# Antibody substitutions around a loop tryptophan of a KaiB domain protein

A loop tryptophan was the most distinctive residue of the site studied on the target, a KaiB domain-containing protein from *Vulcanisaeta*. Both chains of the starting antibody Fv reached it. All structures and effects on binding described here were computed with a model rather than measured.

Target sequence: MAKIMIIITSKWDYLKDQLDALCTQVLKAGINCEIKSYDEPEAMKFIIRYGINNGMVRIPQIYIIDNDKVRQVKYRVTNDLKLVIDDFNNPNQ

Starting Fv: VH: QVQLVQSGAEVKKPGASVKVSCKASGYIFLTHVMNWVRQAPRQGLEWMGMIQPYKGRTRYAQKFKDRVTMTRDTSTSTVYMELSSLRSEDTAVYYCARNLFSNDEDNSSYWGQGTLVTVSS VL: DIVMTQTPLSLSVTPGQPASISCRSSESLQNSDLRPLLYWYLHKPGQPPQLLIYLLSYRASGVPDRFSGSGSGTDFTLKISRVEAEDVGVYYCMQNLKDRFTFGGGTKVEIK

Residues were numbered sequentially along each chain, not by an antibody scheme. The tryptophan, target Trp12, lay among heavy-chain Val33, Met50, Gln52, Arg57 and Arg59. The heavy chain also covered target Tyr14 and Leu81, and its CDR-H3 ran along target residues 56 to 59. The light chain met target Tyr38, Asp39 and the helix that followed. Each design was built on and compared with the current lead, initially the starting Fv.

## The tryptophan and the helix edge

The first design, heavy-chain Val33Trp/Asn103Asp, replaced a valine lying against target Trp12 and an asparagine that touched target Ile59 and shared a backbone hydrogen bond with target Val57. The predicted effect was strongly negative. No reliable pose emerged, so crowding of Trp12 by a second indole and a poorly placed new charge both remained conjectures.

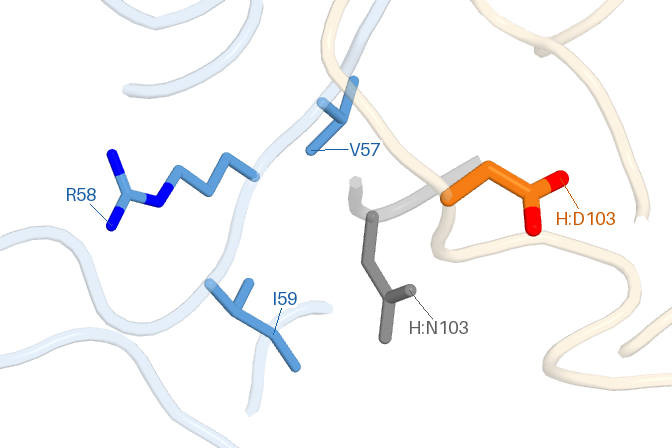
Heavy-chain Asn103Asp laid onto the earlier pose, with the old side chain gray, the new one orange, and target Val57, Arg58 and Ile59 blue. Here and below, any dashes link polar atoms that lie close in one sampled model; the text goes by what most predictions agree on, which may be fewer bonds.

Heavy-chain Val33Leu/Arg57Pro altered two neighbours of target Trp12, of which the arginine also hydrogen-bonded to the backbone of target Lys11. By the model, this design was less likely to bind, and its placement was uncertain. Proline could not have donated that bond, and leucine may have fitted poorly, but their effects were not separated.

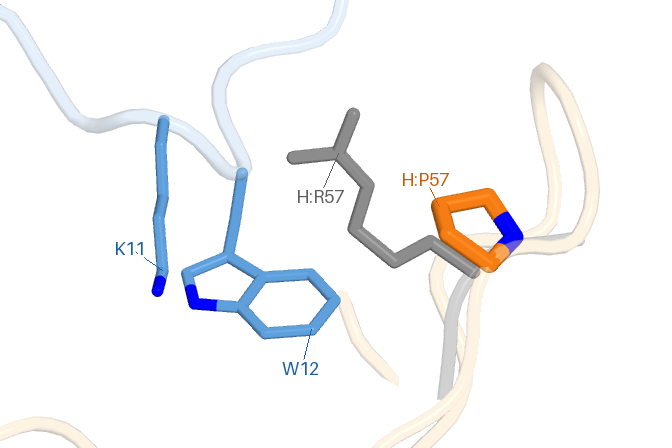
Heavy-chain Arg57Pro beside target Lys11 and Trp12.

In light-chain Leu34Ile/Ser61Thr, the original leucine had rested on target Pro41, Met44 and Lys45, while the serine had no lasting contact. The predicted effect was neutral. Isoleucine kept the proline and methionine contacts, threonine stayed free, and light-chain Asp33 gained a salt bridge to target Lys45. The helix edge apparently accepted either aliphatic shape.

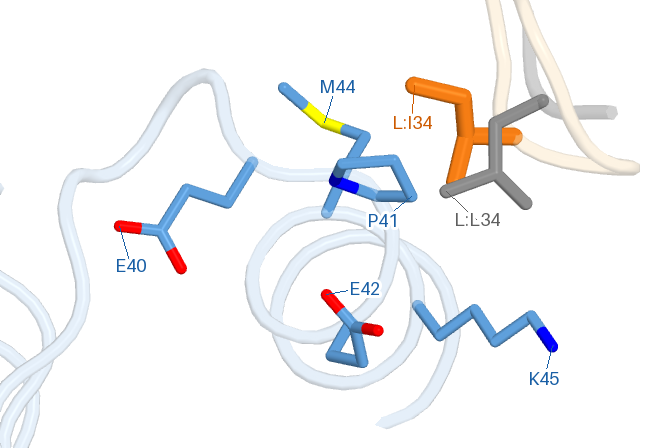
Light-chain Leu34Ile near target Pro41, Met44 and Lys45.

## CDR-H3 and the hydrophobic patches

Heavy-chain Thr31Val/Ser102Phe changed a threonine that lay on target Tyr14 and a serine that only grazed target Met56 and Val57. The modelled likelihood of binding hardly moved. Valine added target Leu81, and phenylalanine reached target Tyr38, Val57 and Ile59, while heavy-chain Arg57 lost its bond to target Lys11. Either the added packing mattered little or opposing effects cancelled.

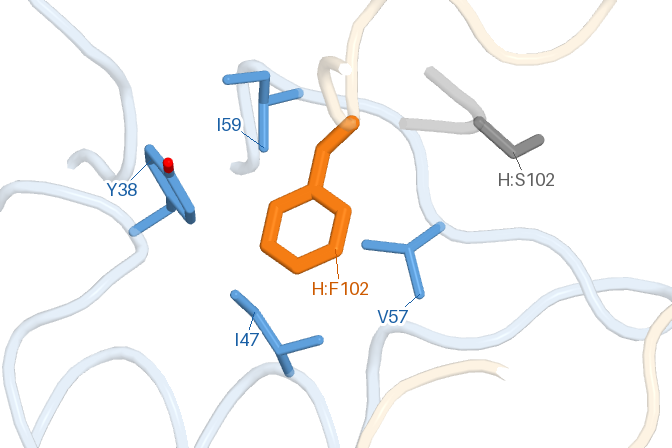
Heavy-chain Ser102Phe with target Tyr38, Ile47, Val57 and Ile59, the old binder laid onto the new pose.

Next came heavy-chain Lys55Arg/Asn103Ile, at the salt bridge to target Asp17 and the backbone pairing with target Val57. The design was about as likely to bind as the current lead, by the model. Arginine preserved the bridge. Isoleucine lay against target Tyr38, Met44, Ile47 and Val57 without the backbone bond, possibly an even trade of polar for nonpolar contact.

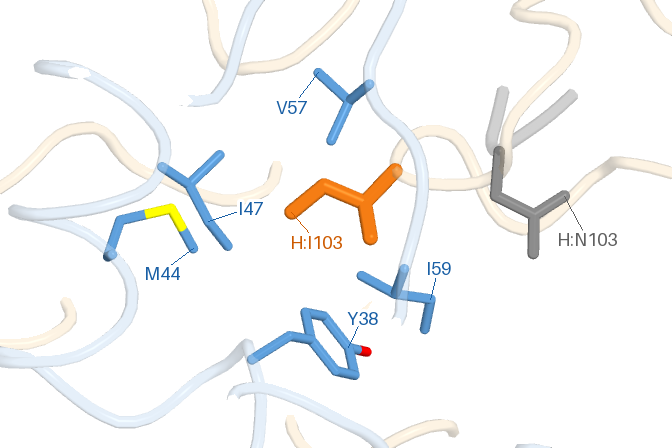
Heavy-chain Asn103Ile among target Tyr38, Met44, Ile47 and Val57, the old binder laid onto the new pose.

Heavy-chain Thr31Val, beside target Tyr14, was then paired with light-chain Asp99Glu. The aspartate had hydrogen-bonded to target Trp12 and Tyr38, close to the like charge of target Asp39. A large negative effect was predicted, and the complex could not be placed reliably. Since the valine had appeared in a neutral design, suspicion fell on glutamate being too long for those bonds, although the valine may have contributed.

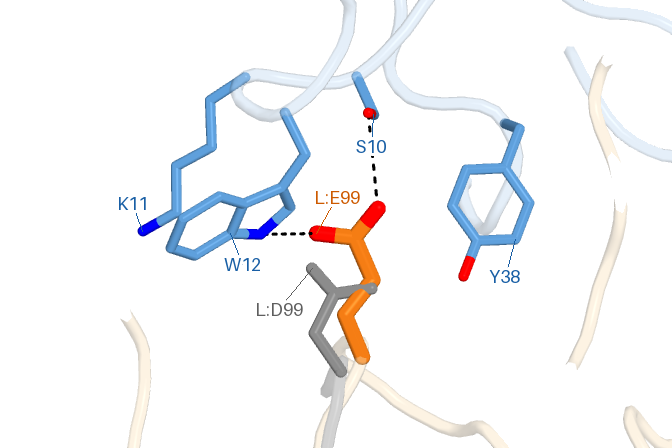
Light-chain Asp99Glu with target Lys11, Trp12 and Tyr38.

Heavy-chain Leu30Ile was a single substitution at a contact with target Leu81. Its predicted effect was negative. Isoleucine still touched Leu81, but heavy-chain Tyr54 no longer did, and heavy-chain Arg57 lost its bond to target Lys11. Branching nearer the backbone may have disturbed the neighbouring packing.

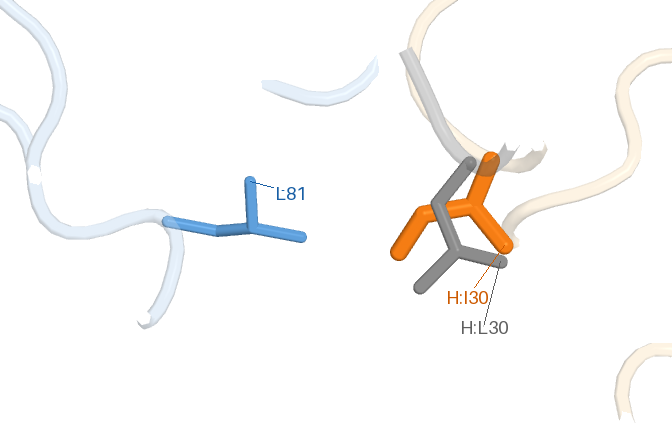
Heavy-chain Leu30Ile against target Leu81.

## The target helix and the loop beyond it

Light-chain Arg35Phe/Tyr54Gln replaced an arginine lying on target Ile48 and a framework tyrosine lying on target Gly55. The prediction was essentially unchanged. Phenylalanine covered target Met44 and Ile48, and glutamine hydrogen-bonded to the Gly55 backbone. Light-chain Leu55 meanwhile lost Met44, suggesting that packing had merely been redistributed.

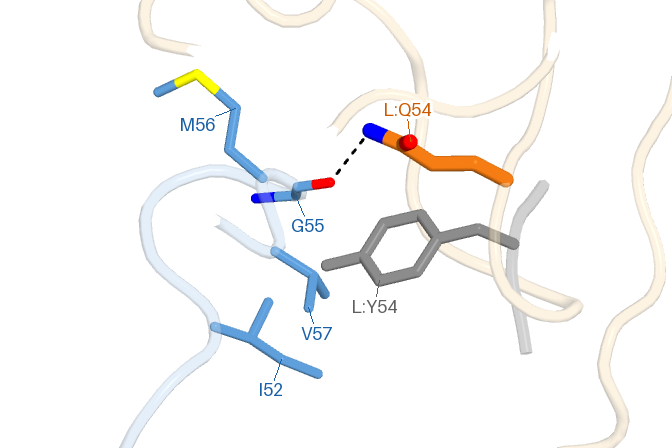
Light-chain Tyr54Gln near target Ile52, Gly55, Met56 and Val57.

Heavy-chain Ser102Phe was next made alone, at the serine that skimmed target Met56 and Val57. The predicted effect was positive, and this design became the current lead. The ring again met target Tyr38, Val57 and Ile59, probably burying nonpolar surface that serine could not cover, and the gain came despite loss of the bond from heavy-chain Arg57 to target Lys11. By comparison, heavy-chain Thr31Val appeared to have cancelled this benefit earlier.

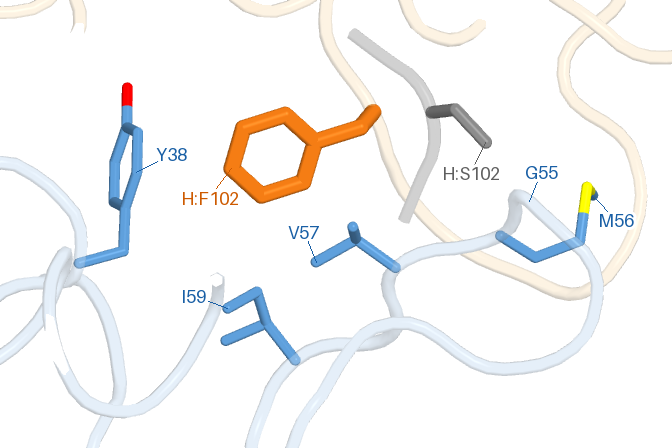
Heavy-chain Ser102Phe with target Tyr38, Met56, Val57 and Ile59.

## The tryptophan pocket and the interface rim

Heavy-chain Met50Phe and light-chain Ser32Val changed residues that touched target Trp12 and Pro41, respectively. The model registered no clear difference. Phenylalanine kept the tryptophan contact while heavy-chain Val33 lost it, perhaps displaced by the ring. The new light-chain valine only brushed Pro41, and light-chain Asp33 formed a salt bridge with target Lys45, again without evident net benefit.

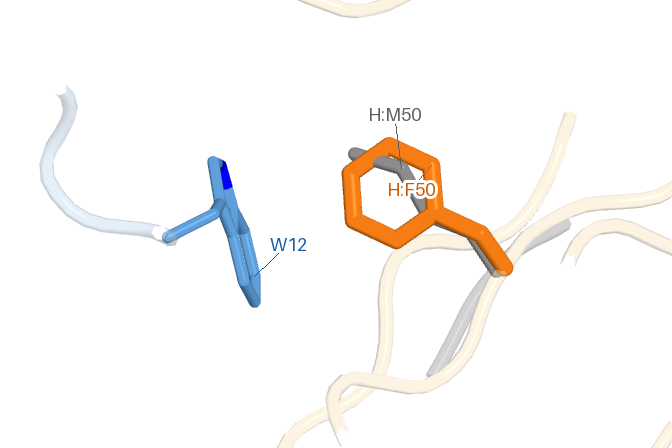
Heavy-chain Met50Phe against target Trp12.

Heavy-chain Asp104Ser removed a charge from a position in marginal contact with target Met56. The predicted effect was negligible. Serine was equally peripheral, so the carboxylate had probably contributed little in this setting.

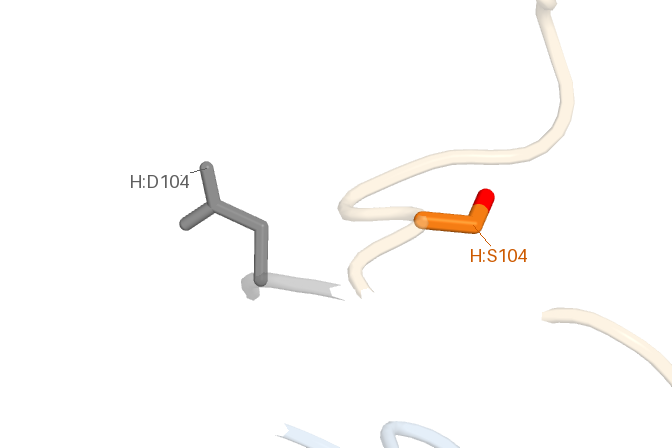
Heavy-chain Asp104Ser, the old binder laid onto the new pose, with no target residue near enough to draw.

Light-chain Asn31His/Tyr54Thr replaced an asparagine without stable target contact in the current lead and a tyrosine that lay on target Gly55 and hydrogen-bonded to its backbone. This design was more likely to bind, by the model, and both substitutions were carried forward. Histidine found no steady partner, and threonine scarcely reached Gly55. Light-chain Tyr58 gained target Ile48, while heavy-chain Glu105 lost its salt bridge to target Arg58. These contacts did not readily explain the gain.

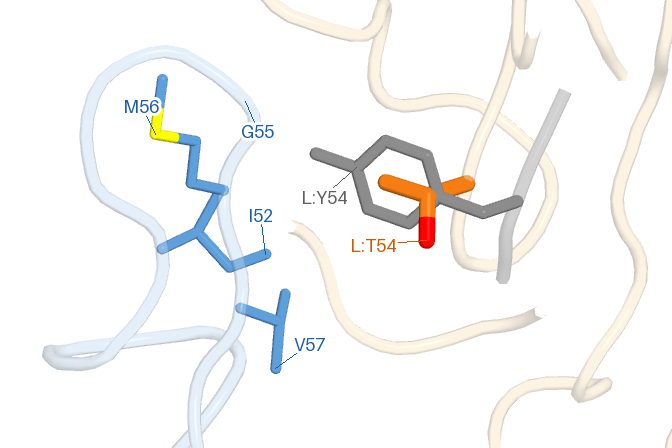
Light-chain Tyr54Thr near target Ile52, Gly55, Met56 and Val57.

## Around target Tyr14 and Tyr38

Heavy-chain Tyr54Lys, at a contact with target Tyr14, was combined with light-chain His31Asn, which reverted a position without steady contact. Binding became less likely in the model. Lysine still touched Tyr14 and hydrogen-bonded to its backbone, but heavy-chain Gln52 lost its bond to the backbone of target Trp12. The asparagine only grazed target Pro41. The lost bond, the missing aromatic ring or the reversion could each have been responsible.

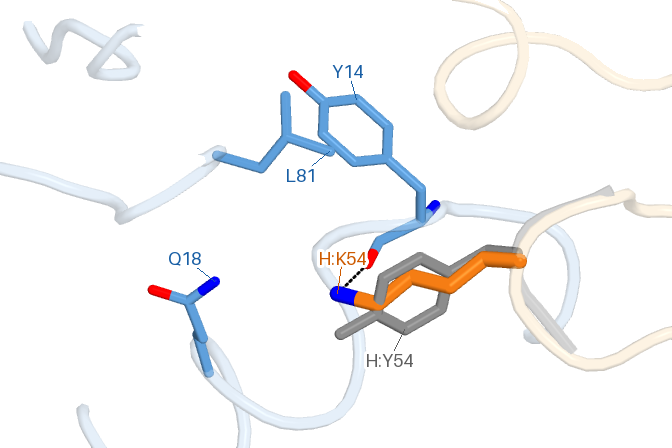
Heavy-chain Tyr54Lys with target Tyr14, Gln18 and Leu81.

Heavy-chain Thr31Ile/Asp106Ser changed the threonine on target Tyr14 and an aspartate with no persistent target partner. The predicted effect was markedly negative. Isoleucine touched target Tyr14 and Leu81, serine brushed target Met56, and heavy-chain Asn103 lost a hydrogen bond to the backbone of target Gly55. Like the valine designs, this hinted that the threonine's hydroxyl mattered, although removing the aspartate might also have unsettled CDR-H3.

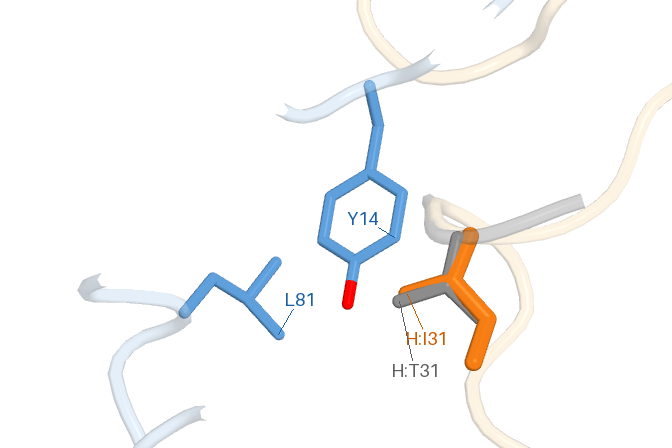
Heavy-chain Thr31Ile beside target Tyr14 and Leu81.

Light-chain Leu34His/Asn96Gln replaced a leucine that now touched only target Met44 and an asparagine hydrogen-bonded to target Tyr38. The model predicted a positive effect, making this the current lead. Histidine lay against target Asp39 and Pro41 and hydrogen-bonded to the Asp39 backbone, while glutamine kept the Tyr38 bond and added packing against that residue. Either the new polar contact or the longer amide could have supplied the gain.

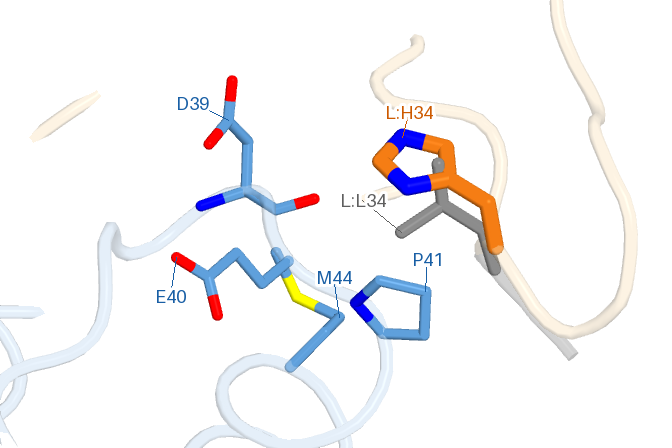
Light-chain Leu34His with target Asp39, Glu40, Pro41 and Met44.

## The interface as a whole

The best design overall combined heavy-chain Ser102Phe with light-chain Asn31His/Leu34His/Tyr54Thr/Asn96Gln. By the model, it was far more likely to bind than the starting Fv, and its interface was predicted with confidence.

Final Fv: VH: QVQLVQSGAEVKKPGASVKVSCKASGYIFLTHVMNWVRQAPRQGLEWMGMIQPYKGRTRYAQKFKDRVTMTRDTSTSTVYMELSSLRSEDTAVYYCARNLFFNDEDNSSYWGQGTLVTVSS VL: DIVMTQTPLSLSVTPGQPASISCRSSESLQHSDHRPLLYWYLHKPGQPPQLLITLLSYRASGVPDRFSGSGSGTDFTLKISRVEAEDVGVYYCMQQLKDRFTFGGGTKVEIK

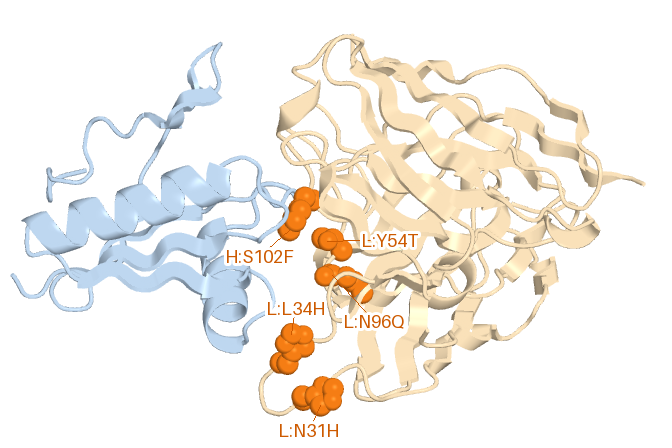
The final complex, with the target pale blue, the binder pale orange and side chains that differ from the start as orange spheres.

The predictions favored keeping the surroundings of target Trp12, including compact heavy-chain Val33 and the hydrogen bonds from heavy-chain Gln52 and light-chain Asp99. Near target Tyr14 and Leu81, they favored retaining heavy-chain Leu30, Thr31 and Tyr54, with a basic residue at heavy-chain position 55 facing target Asp17. The clearest preference, shown by a single substitution, was for an aromatic ring at heavy-chain position 102 against target Tyr38 and Ile59. Light-chain His34 and Gln96, which combined hydrogen bonding with packing at target Asp39 and Tyr38, were supported only as a pair, as were light-chain His31 and Thr54.

The predictions disfavored isoleucine at heavy-chain position 30. Less certainly, because these substitutions came in pairs, they argued against bulk at heavy-chain position 33, purely nonpolar residues at heavy-chain position 31, heavy-chain Lys54, Pro57, Asp103 or Ser106, and a longer acid at light-chain position 99. Added hydrophobic contact alone was no assurance of better predicted binding.